# Substitutions in a minibinder against the putative esterase Ta0293

The binder covers a surface of Ta0293, a putative esterase from Thermoplasma acidophilum, that has two parts. One is the N-terminal helix, where charged and hydrophobic side chains lie together. The other runs from a later helix through a short loop into a strand. The binder is a helical miniprotein of 93 residues.

Target sequence: MFDGEDLKKIFAMDGFLRNIEFEVSYISEGSIEIKVPLKENLMRVGDIMNGGAIMAISDAIGGLTVMTYGSVINQVTVNFNTEFIRPIGTGPVIFRSSMVRIGKNIAYVDVAAIDGNGQLCSKSMGTYYIYR

Starting binder sequence: HREEADREQLRRIRRELDRLFSESAKDGPSSAGALAVMAKMLMSEYAHTARRLGATNDEIRELLQAQAAEYLGGEEHAELSRVFDAALDQVLQ

Backbone model:
Amino acid sequence: MFDGEDLKKIFAMDGFLRNIEFEVSYISEGSIEIKVPLKENLMRVGDIMNGGAIMAISDAIGGLTVMTYGSVINQVTVNFNTEFIRPIGTGPVIFRSSMVRIGKNIAYVDVAAIDGNGQLCSKSMGTYYIYR
Amino acid sequence: HREEADREQLRRIRRELDRLFSESAKDGPSSAGALAVMAKMLMSEYAHTARRLGATNDEIRELLQAQAAEYLGGEEHAELSRVFDAALDQVLQ
Repeated sequence: MFDGEDLKKIFAMDGFLRNIEFEVSYISEGSIEIKVPLKENLMRVGDIMNGGAIMAISDAIGGLTVMTYGSVINQVTVNFNTEFIRPIGTGPVIFRSSMVRIGKNIAYVDVAAIDGNGQLCSKSMGTYYIYR
Repeated sequence: HREEADREQLRRIRRELDRLFSESAKDGPSSAGALAVMAKMLMSEYAHTARRLGATNDEIRELLQAQAAEYLGGEEHAELSRVFDAALDQVLQ
């Protein structure tokens, strides 16, 4: 299974995610947590985190959570929903995933974004098709 | 027309694999985990599309092995080469 240095290399190869600075809190089977400083490139007008950035980071973490299972060859997002509960104005932002259910061909992953004050700001559910 | 799009996708995946293998060779054994994950994903996409174009698993294996060997064929990369071989076996099983 991949570790935090591996996650750094994986993000570095992605054309969008390479622009995201982050620290890895942990990687375990079915759960990943990262901390993302609120840098200028993540902000929208109005001095809060861009909602699209929240979704993009959440989906990336969700998909890679599926890859923490060694029998999984690949995954692709087939659906992704985010509830934007509170604006994110204070970093670092914690993105934490939890595997809700992993089946033969479909995985459901929950991703929470938590602001620098410890408040839950978004909750996402990702559905991923699994190639075995 | 659809066949042409598939061939272009295969070329893009081959370029991504070149970059992955090159970076893995530069980084050495510490890249084994990242190599395992990303190689599986890229080779899975490659195999899926190549089969639509009529390629056999043997043809796919030979081509991807030759590509990886250009970067990981030296003895100093033996661990990464084993990681690649395991990933390819998993993809083509």

All structures and outcomes here are computed, with none measured.

At the start, binder helix 1 meets target Lys9 and Met13. Helix 2 spans the site from target Asp6 to Asn74, and helix 4 reaches target Gly70 and Ile73. Substitutions are always in the binder. Each mutant is built on and compared with the reference, the best design so far, which is initially the starting sequence.

## D27Y+M41N

Asp27 in helix 1 forms a salt bridge with target Lys9, and Met41 in helix 2 rests against target Met67 and Asn74. By the model's reckoning, this mutant binds far more weakly than the reference. It cannot be placed reliably on the target. Losing a charge pair, a hydrophobic contact or both may be responsible, and neither substitution is kept.

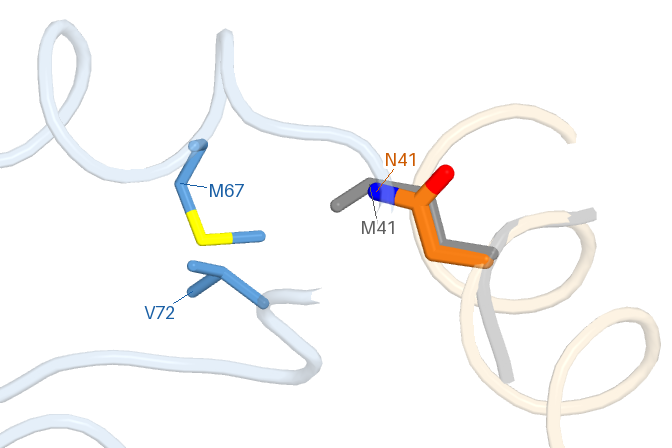
M41N near target Met67 and Val72, with the old binder laid onto the new pose, the old side chain gray, the new one orange and target residues blue. Here and below, any dashes link polar atoms that lie close in one sampled model; only those that persist from model to model count as bonds in the text.

## G33S+A34S+Q90R

In helix 2, Gly33 grazes target Phe2 and Asp6, and Ala34 sits against target Asp6 and Lys9. Gln90 in helix 4 hydrogen-bonds to the target's Gly70 backbone and touches its Ile73. The substitutions are predicted to render the binder far less potent at binding.

Ser33 hydrogen-bonds to target Met1, Phe2 and Asp6, and Arg90 to the backbone of target Ser71 and Arg132. However, Ser34 loses the Asp6 hydrogen bond and Lys9 contact, and binder Arg19 leaves target Met13. The new polar contacts may not repay the cost of shedding water. The reference stays.

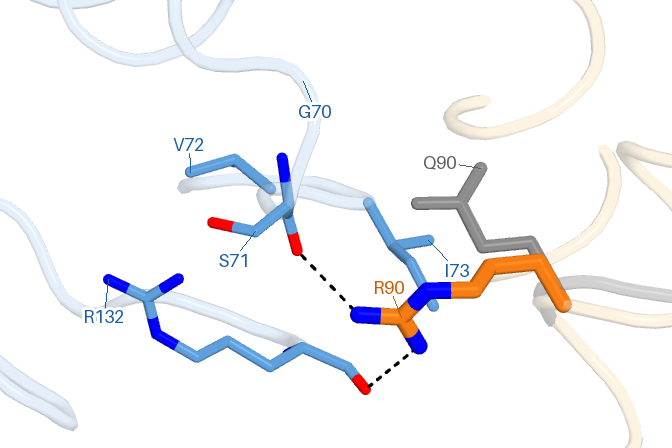
Q90R beside target Gly70 to Ile73 and Arg132.

## A34Y+M38Q+S44G

Along helix 2, Ala34 touches target Asp6 and Lys9, Met38 covers target Ile10 and Met13, and Ser44 skims target Ile73 and Asn74. The mutant's predicted affinity is far lower than the reference's, and no dependable complex emerges. Tyrosine may crowd a tight spot, glutamine may suit the hydrophobic patch poorly, and glycine may loosen the helix. All three are dropped.

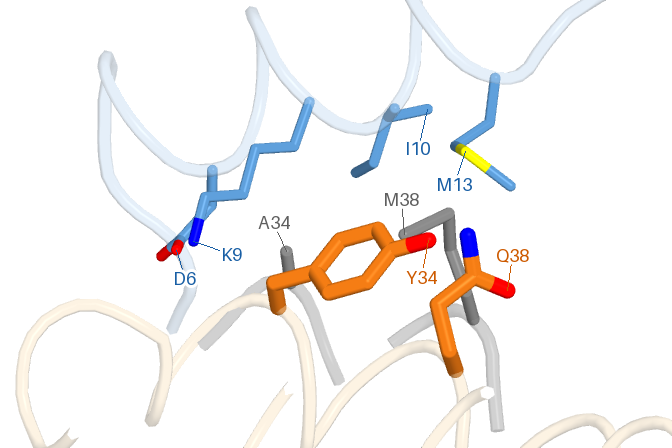
A34Y+M38Q with target Asp6, Lys9, Ile10 and Met13.

## A34S+V37I+K40R

Ala34 lies against target Asp6 and Lys9, and Val37, one turn along, against target Phe2, Ile10 and Met67. Lys40 hydrogen-bonds to the backbone of target Gly70 and Val72 and leans on Ile73. By the model's reckoning, this is a weaker binder than the reference.

Ser34 and Ile37 keep the same partners, but both Arg40 and binder Gln90 lack the bond to target Gly70. Arginine's broad tip may fit this loop less well, though its effect is not isolated. The mutant is set aside.

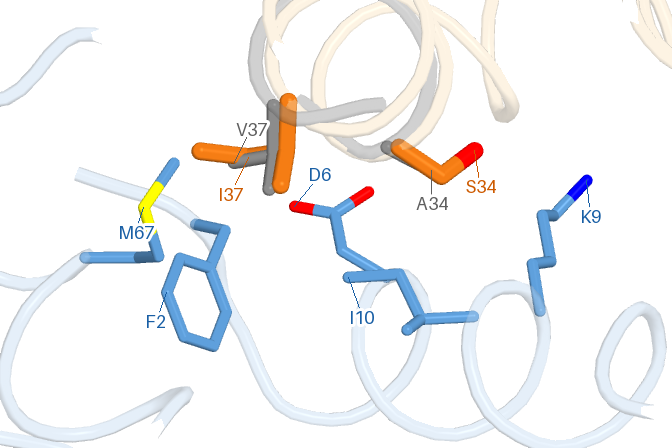
A34S+V37I with target Phe2, Asp6, Lys9, Ile10 and Met67.

## L35F

Leu35 in helix 2 has no lasting contact with the target. The prediction is that L35F makes the binder less potent at binding. Phe35 also stays clear, yet binder Lys40 loses its contacts with target Gly70 and Ile73. The larger ring perhaps shifts how helix 2 sits within the binder. Leucine stays.

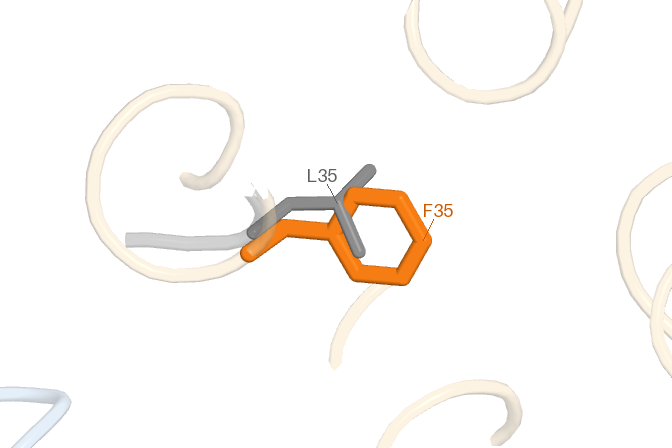
L35F, with no target residue near enough to draw.

## K40A

Lys40 reaches the backbone of target Gly70 and Val72 and lies along Ile73. Computed binding after K40A is far worse than that of the reference. Alanine only brushes Ile73, and binder Gln90 also loses its bond to target Gly70. This single substitution suggests that lysine anchors the loop, its ammonium group being well suited to backbone carbonyls. Lysine is retained.

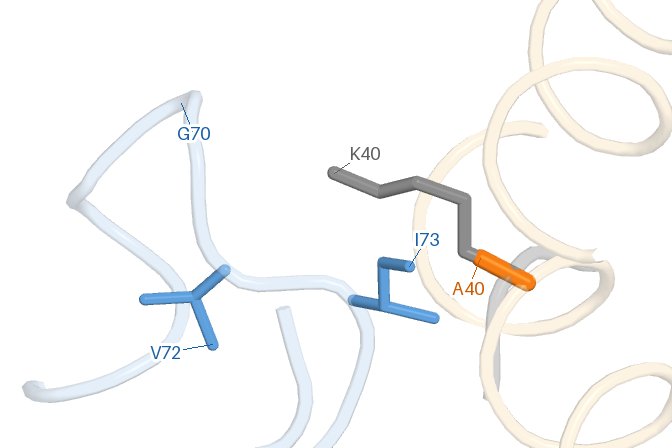
K40A with target Gly70, Val72 and Ile73.

## A36R

Ala36 in helix 2 makes no regular target contact. Seemingly, the A36R mutant has higher predicted affinity than the reference. Arg36 just reaches target Met1 and other contacts are unchanged, so the contacts do little to explain the gain. This mutant becomes the reference.

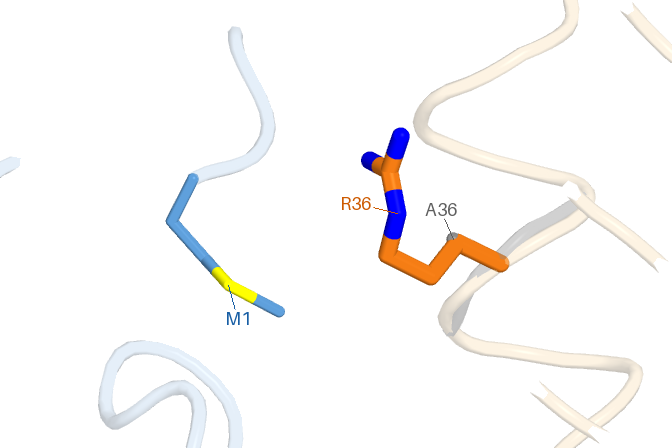
A36R near target Met1.

## R11E+H48M

Neither Arg11 in helix 1 nor His48 in helix 2 consistently meets the target. By the model's reckoning, the mutant is a slightly stronger binder than the reference. Met48 settles against target Tyr131, and binder Arg19 gains a hydrogen bond to the backbone of target Ala12. Methionine suits an aromatic neighbour, but the charge reversal could also contribute. Both substitutions are carried forward.

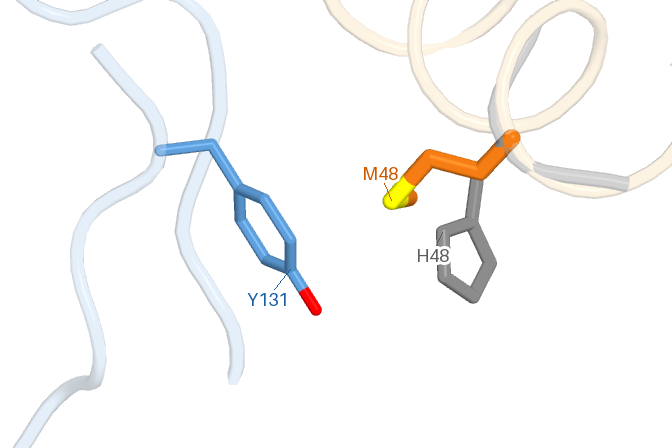
H48M beside target Tyr131.

## E45N

Glu45 in helix 2 makes only glancing contact with target Asn74. E45N is expected to leave the binder about equally potent at binding. Asn45 is just as peripheral, which may be why removing the charge matters little. Elsewhere, binder Ser30 gains hydrogen bonds to target Lys9, while binder Arg19 releases target Ala12 and Met13. The reference is unchanged.

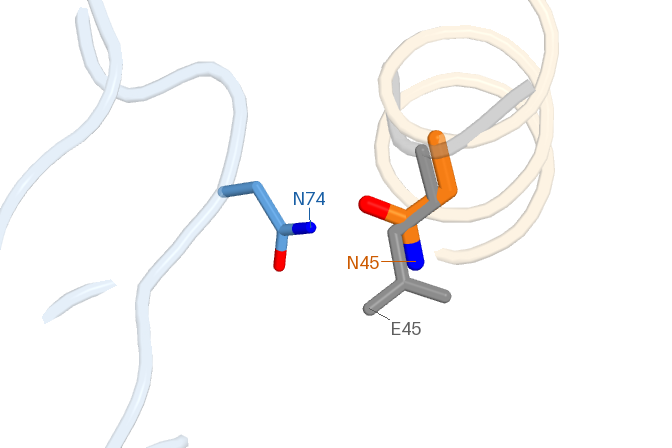
E45N beside target Asn74.

## E16Q+M38L+E45N

Glu16 in helix 1 grazes target Met13, Met38 covers target Ile10 and Met13, and Glu45 skims target Asn74. Predicted binding after these substitutions is better than that of the reference.

Each new residue keeps the same partners, while binder Arg19 loses some contacts and binder Val37 leaves target Met67. Leucine may fill the hydrophobic patch with less loss of flexibility than methionine, but neither the contacts nor this combined mutant establish the cause. All three substitutions enter the reference.

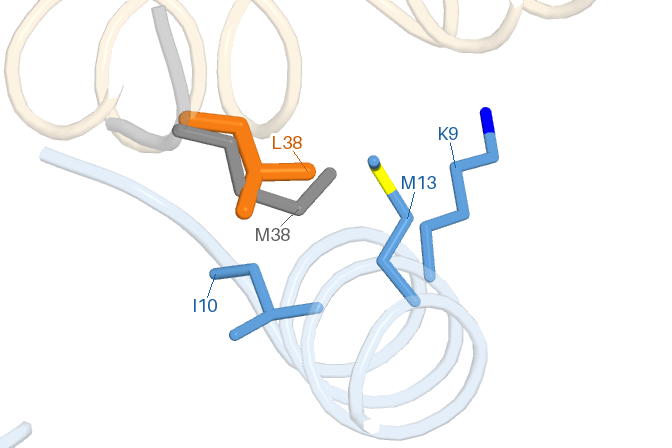
M38L with target Lys9, Ile10 and Met13.

## M48V

Met48 rests on target Tyr131. The M48V mutant's modelled affinity seems about the same as the reference's. The shorter valine loses that contact, while binder Arg19 gains contacts with target Ala12 and Met13, and binder Ser31 with target Lys9. The Tyr131 contact therefore looks minor or easily offset. Met48 stays.

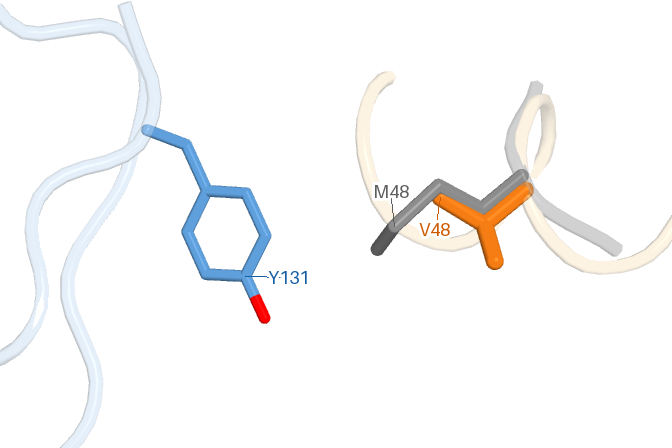
M48V near target Tyr131.

## K40W

Lys40 bonds to the backbone of target Gly70 and Val72 and touches Ile73. By the model's reckoning, K40W gives a far weaker binder than the reference. Tryptophan still meets Ile73 but makes neither hydrogen bond, and binder Gln90 loses its bonds to target Gly70 and Ser71. Hydrophobic bulk apparently cannot replace lysine's charged tip, and the substitution is dropped.

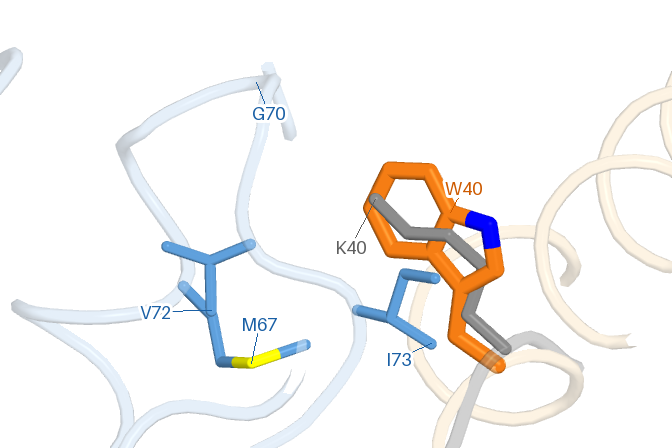
K40W with target Met67, Gly70, Val72 and Ile73.

## A34E+M41H

Ala34 nestles against target Asp6 and Lys9, and Met41 against target Met67 and Asn74. The pair is predicted to make the binder far less potent at binding, and its placement becomes uncertain. Glutamate may crowd or repel target Asp6, and histidine may match target Met67 poorly. Neither is kept.

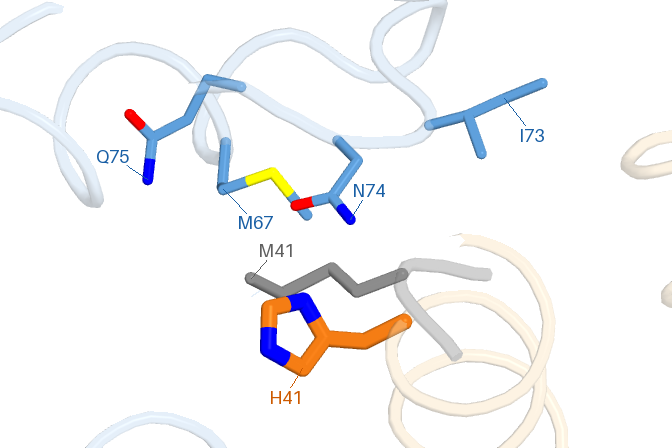
M41H with target Met67, Ile73, Asn74 and Gln75.

## K40W+M41L

Lys40 holds the target loop at Gly70 and Val72, while Met41 contacts target Met67 and Asn74. Modelled binding after both substitutions is far worse than that of the reference, with no trustworthy bound arrangement. K40W alone already causes a large drop, so this says little about leucine at position 41. The reference stands.

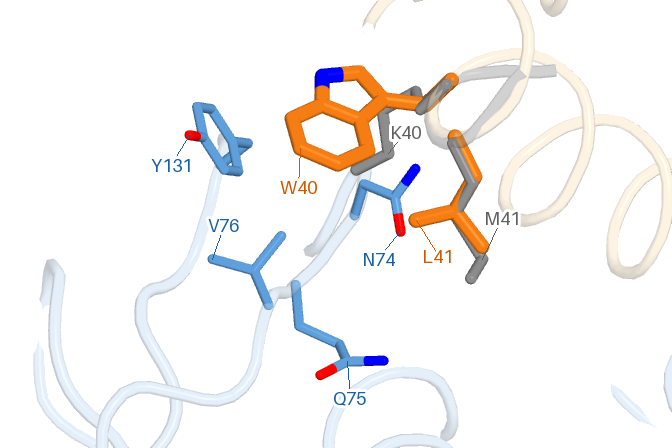
K40W+M41L near target Asn74, Gln75, Val76 and Tyr131, with the old binder laid onto the new pose.

## N57D+Q90R

Asn57 in helix 3 has no stable target partner. Gln90 bonds to the backbone of target Gly70 and Ser71 and touches Ile73. Seemingly, this mutant's computed affinity is lower than the reference's.

Arg90 keeps the Ser71 and Ile73 contacts, but both it and binder Lys40 lack the bond to target Gly70. A second positive side chain at this loop may disturb the lysine, although N57D cannot be excluded as a cause. Both are discarded.

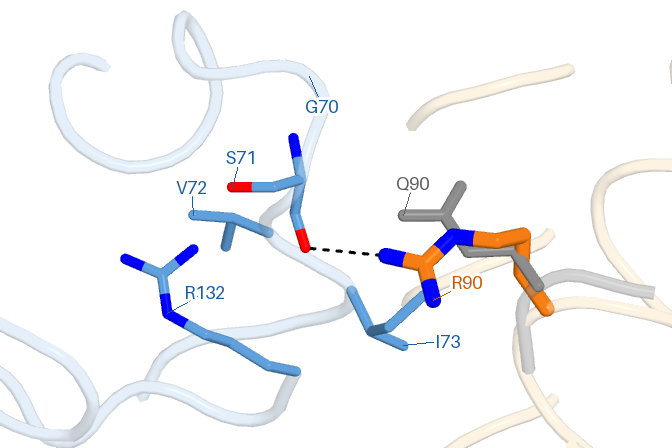
Q90R with target Gly70 to Ile73 and Arg132.

## R36T+Q90L

Arg36 lightly touches target Met1, and Gln90 engages target Gly70, Ser71 and Ile73. By the model's reckoning, this mutant binds about as well as the reference. Thr36 falls out of contact, and Leu90 lies against Ile73 without the hydrogen bonds. Hydrophobic contact may compensate, so those bonds appear replaceable. The reference is retained.

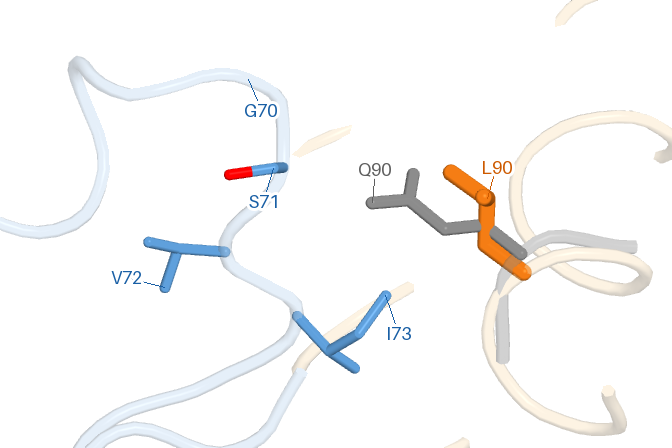
Q90L with target Gly70, Ser71, Val72 and Ile73.

## I13L+R14S+E75P

Binder Ile13 and Arg14 in helix 1, and Glu75 in a loop, all lack persistent target contacts. The substitutions are expected to render the binder less potent at binding. The new residues also stay off the target, while binder Ser30 and Ser31 gain contacts with target Lys9. These contacts do not explain the decline, which may arise within the binder's fold. None is carried forward.

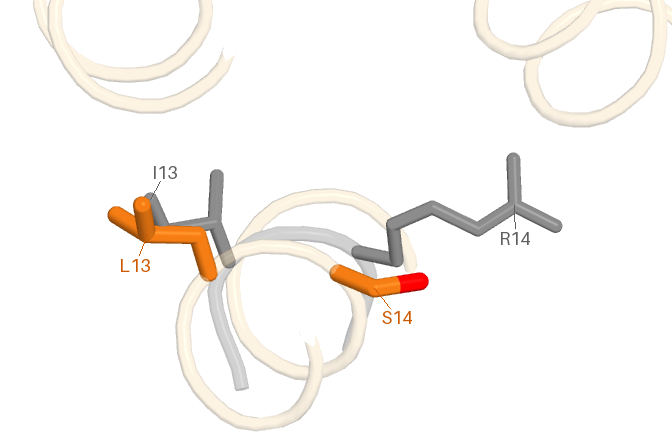
I13L+R14S, with no target residue near enough to draw.

## I13L+M48Q

Binder Ile13 lies outside the interface, and Met48 touches target Tyr131. Predicted binding after I13L+M48Q is on par with that of the reference. Gln48 only brushes Tyr131, and binder Asp27 remains against target Lys9 but loses the salt bridge. Position 48 again seems tolerant, and the reference stays.

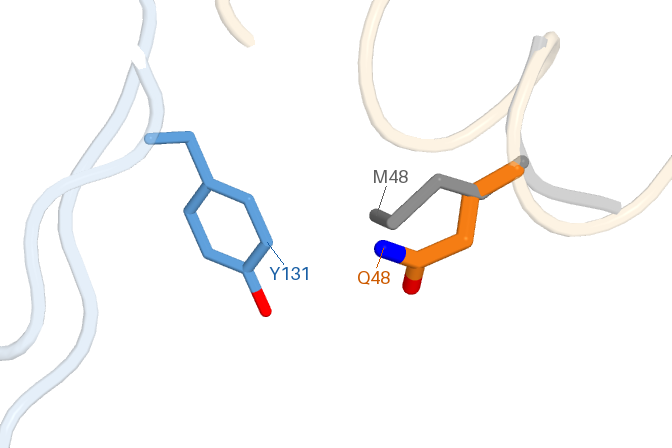
M48Q beside target Tyr131.

## The final design: R11E+E16Q+A36R+M38L+E45N+H48M

The best design overall is the reference established by E16Q+M38L+E45N. It is predicted to bind far better than the start, and its interface is modelled with confidence.

Final binder sequence: HREEADREQLERIRRQLDRLFSESAKDGPSSAGALRVLAKMLMSNYAMTARRLGATNDEIRELLQAQAAEYLGGEEHAELSRVFDAALDQVLQ

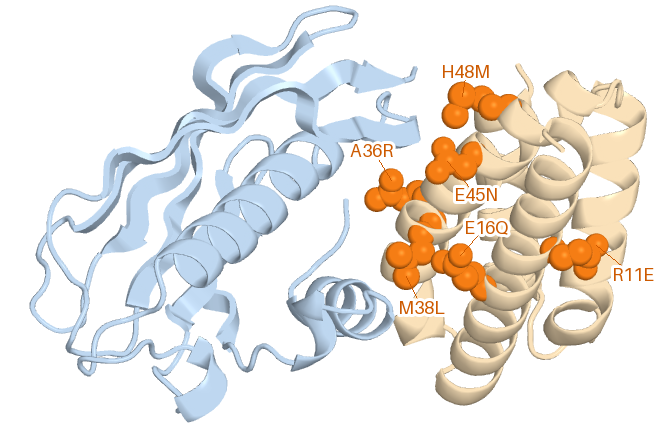
The final complex, with the target pale blue, the binder pale orange and side chains that differ from the start as orange spheres.

## What this target wants from a binder

The predictions favor an interface carried mainly by binder helix 2. The clearest preference is for Lys40, which hydrogen-bonds to the backbone of target Gly70 and Val72. Alanine or tryptophan there is very costly.

Nearby, the favored binder has a small Ala34 against target Asp6 and Lys9, followed by hydrophobic side chains: Val37 on target Phe2 and Ile10, Leu38 on target Ile10 and Met13, and Met41 on target Met67 and Asn74. Evidence for these comes from combined substitutions. Binder Leu20 and Asp27 add contacts with target Met13 and Lys9, respectively.

Binder position 90 appears to accept glutamine or leucine against target Ile73, and positions 45 and 48 are tolerant. Arginine improves on alanine at position 36, although it does not seem indispensable.

The predictions favor avoiding larger or polar residues at binder position 34, polar ones at 38 and 41, and arginine at 90, though none of these is tested alone. Positions outside the interface also deserve care, since L35F lowers predicted binding without itself meeting the target.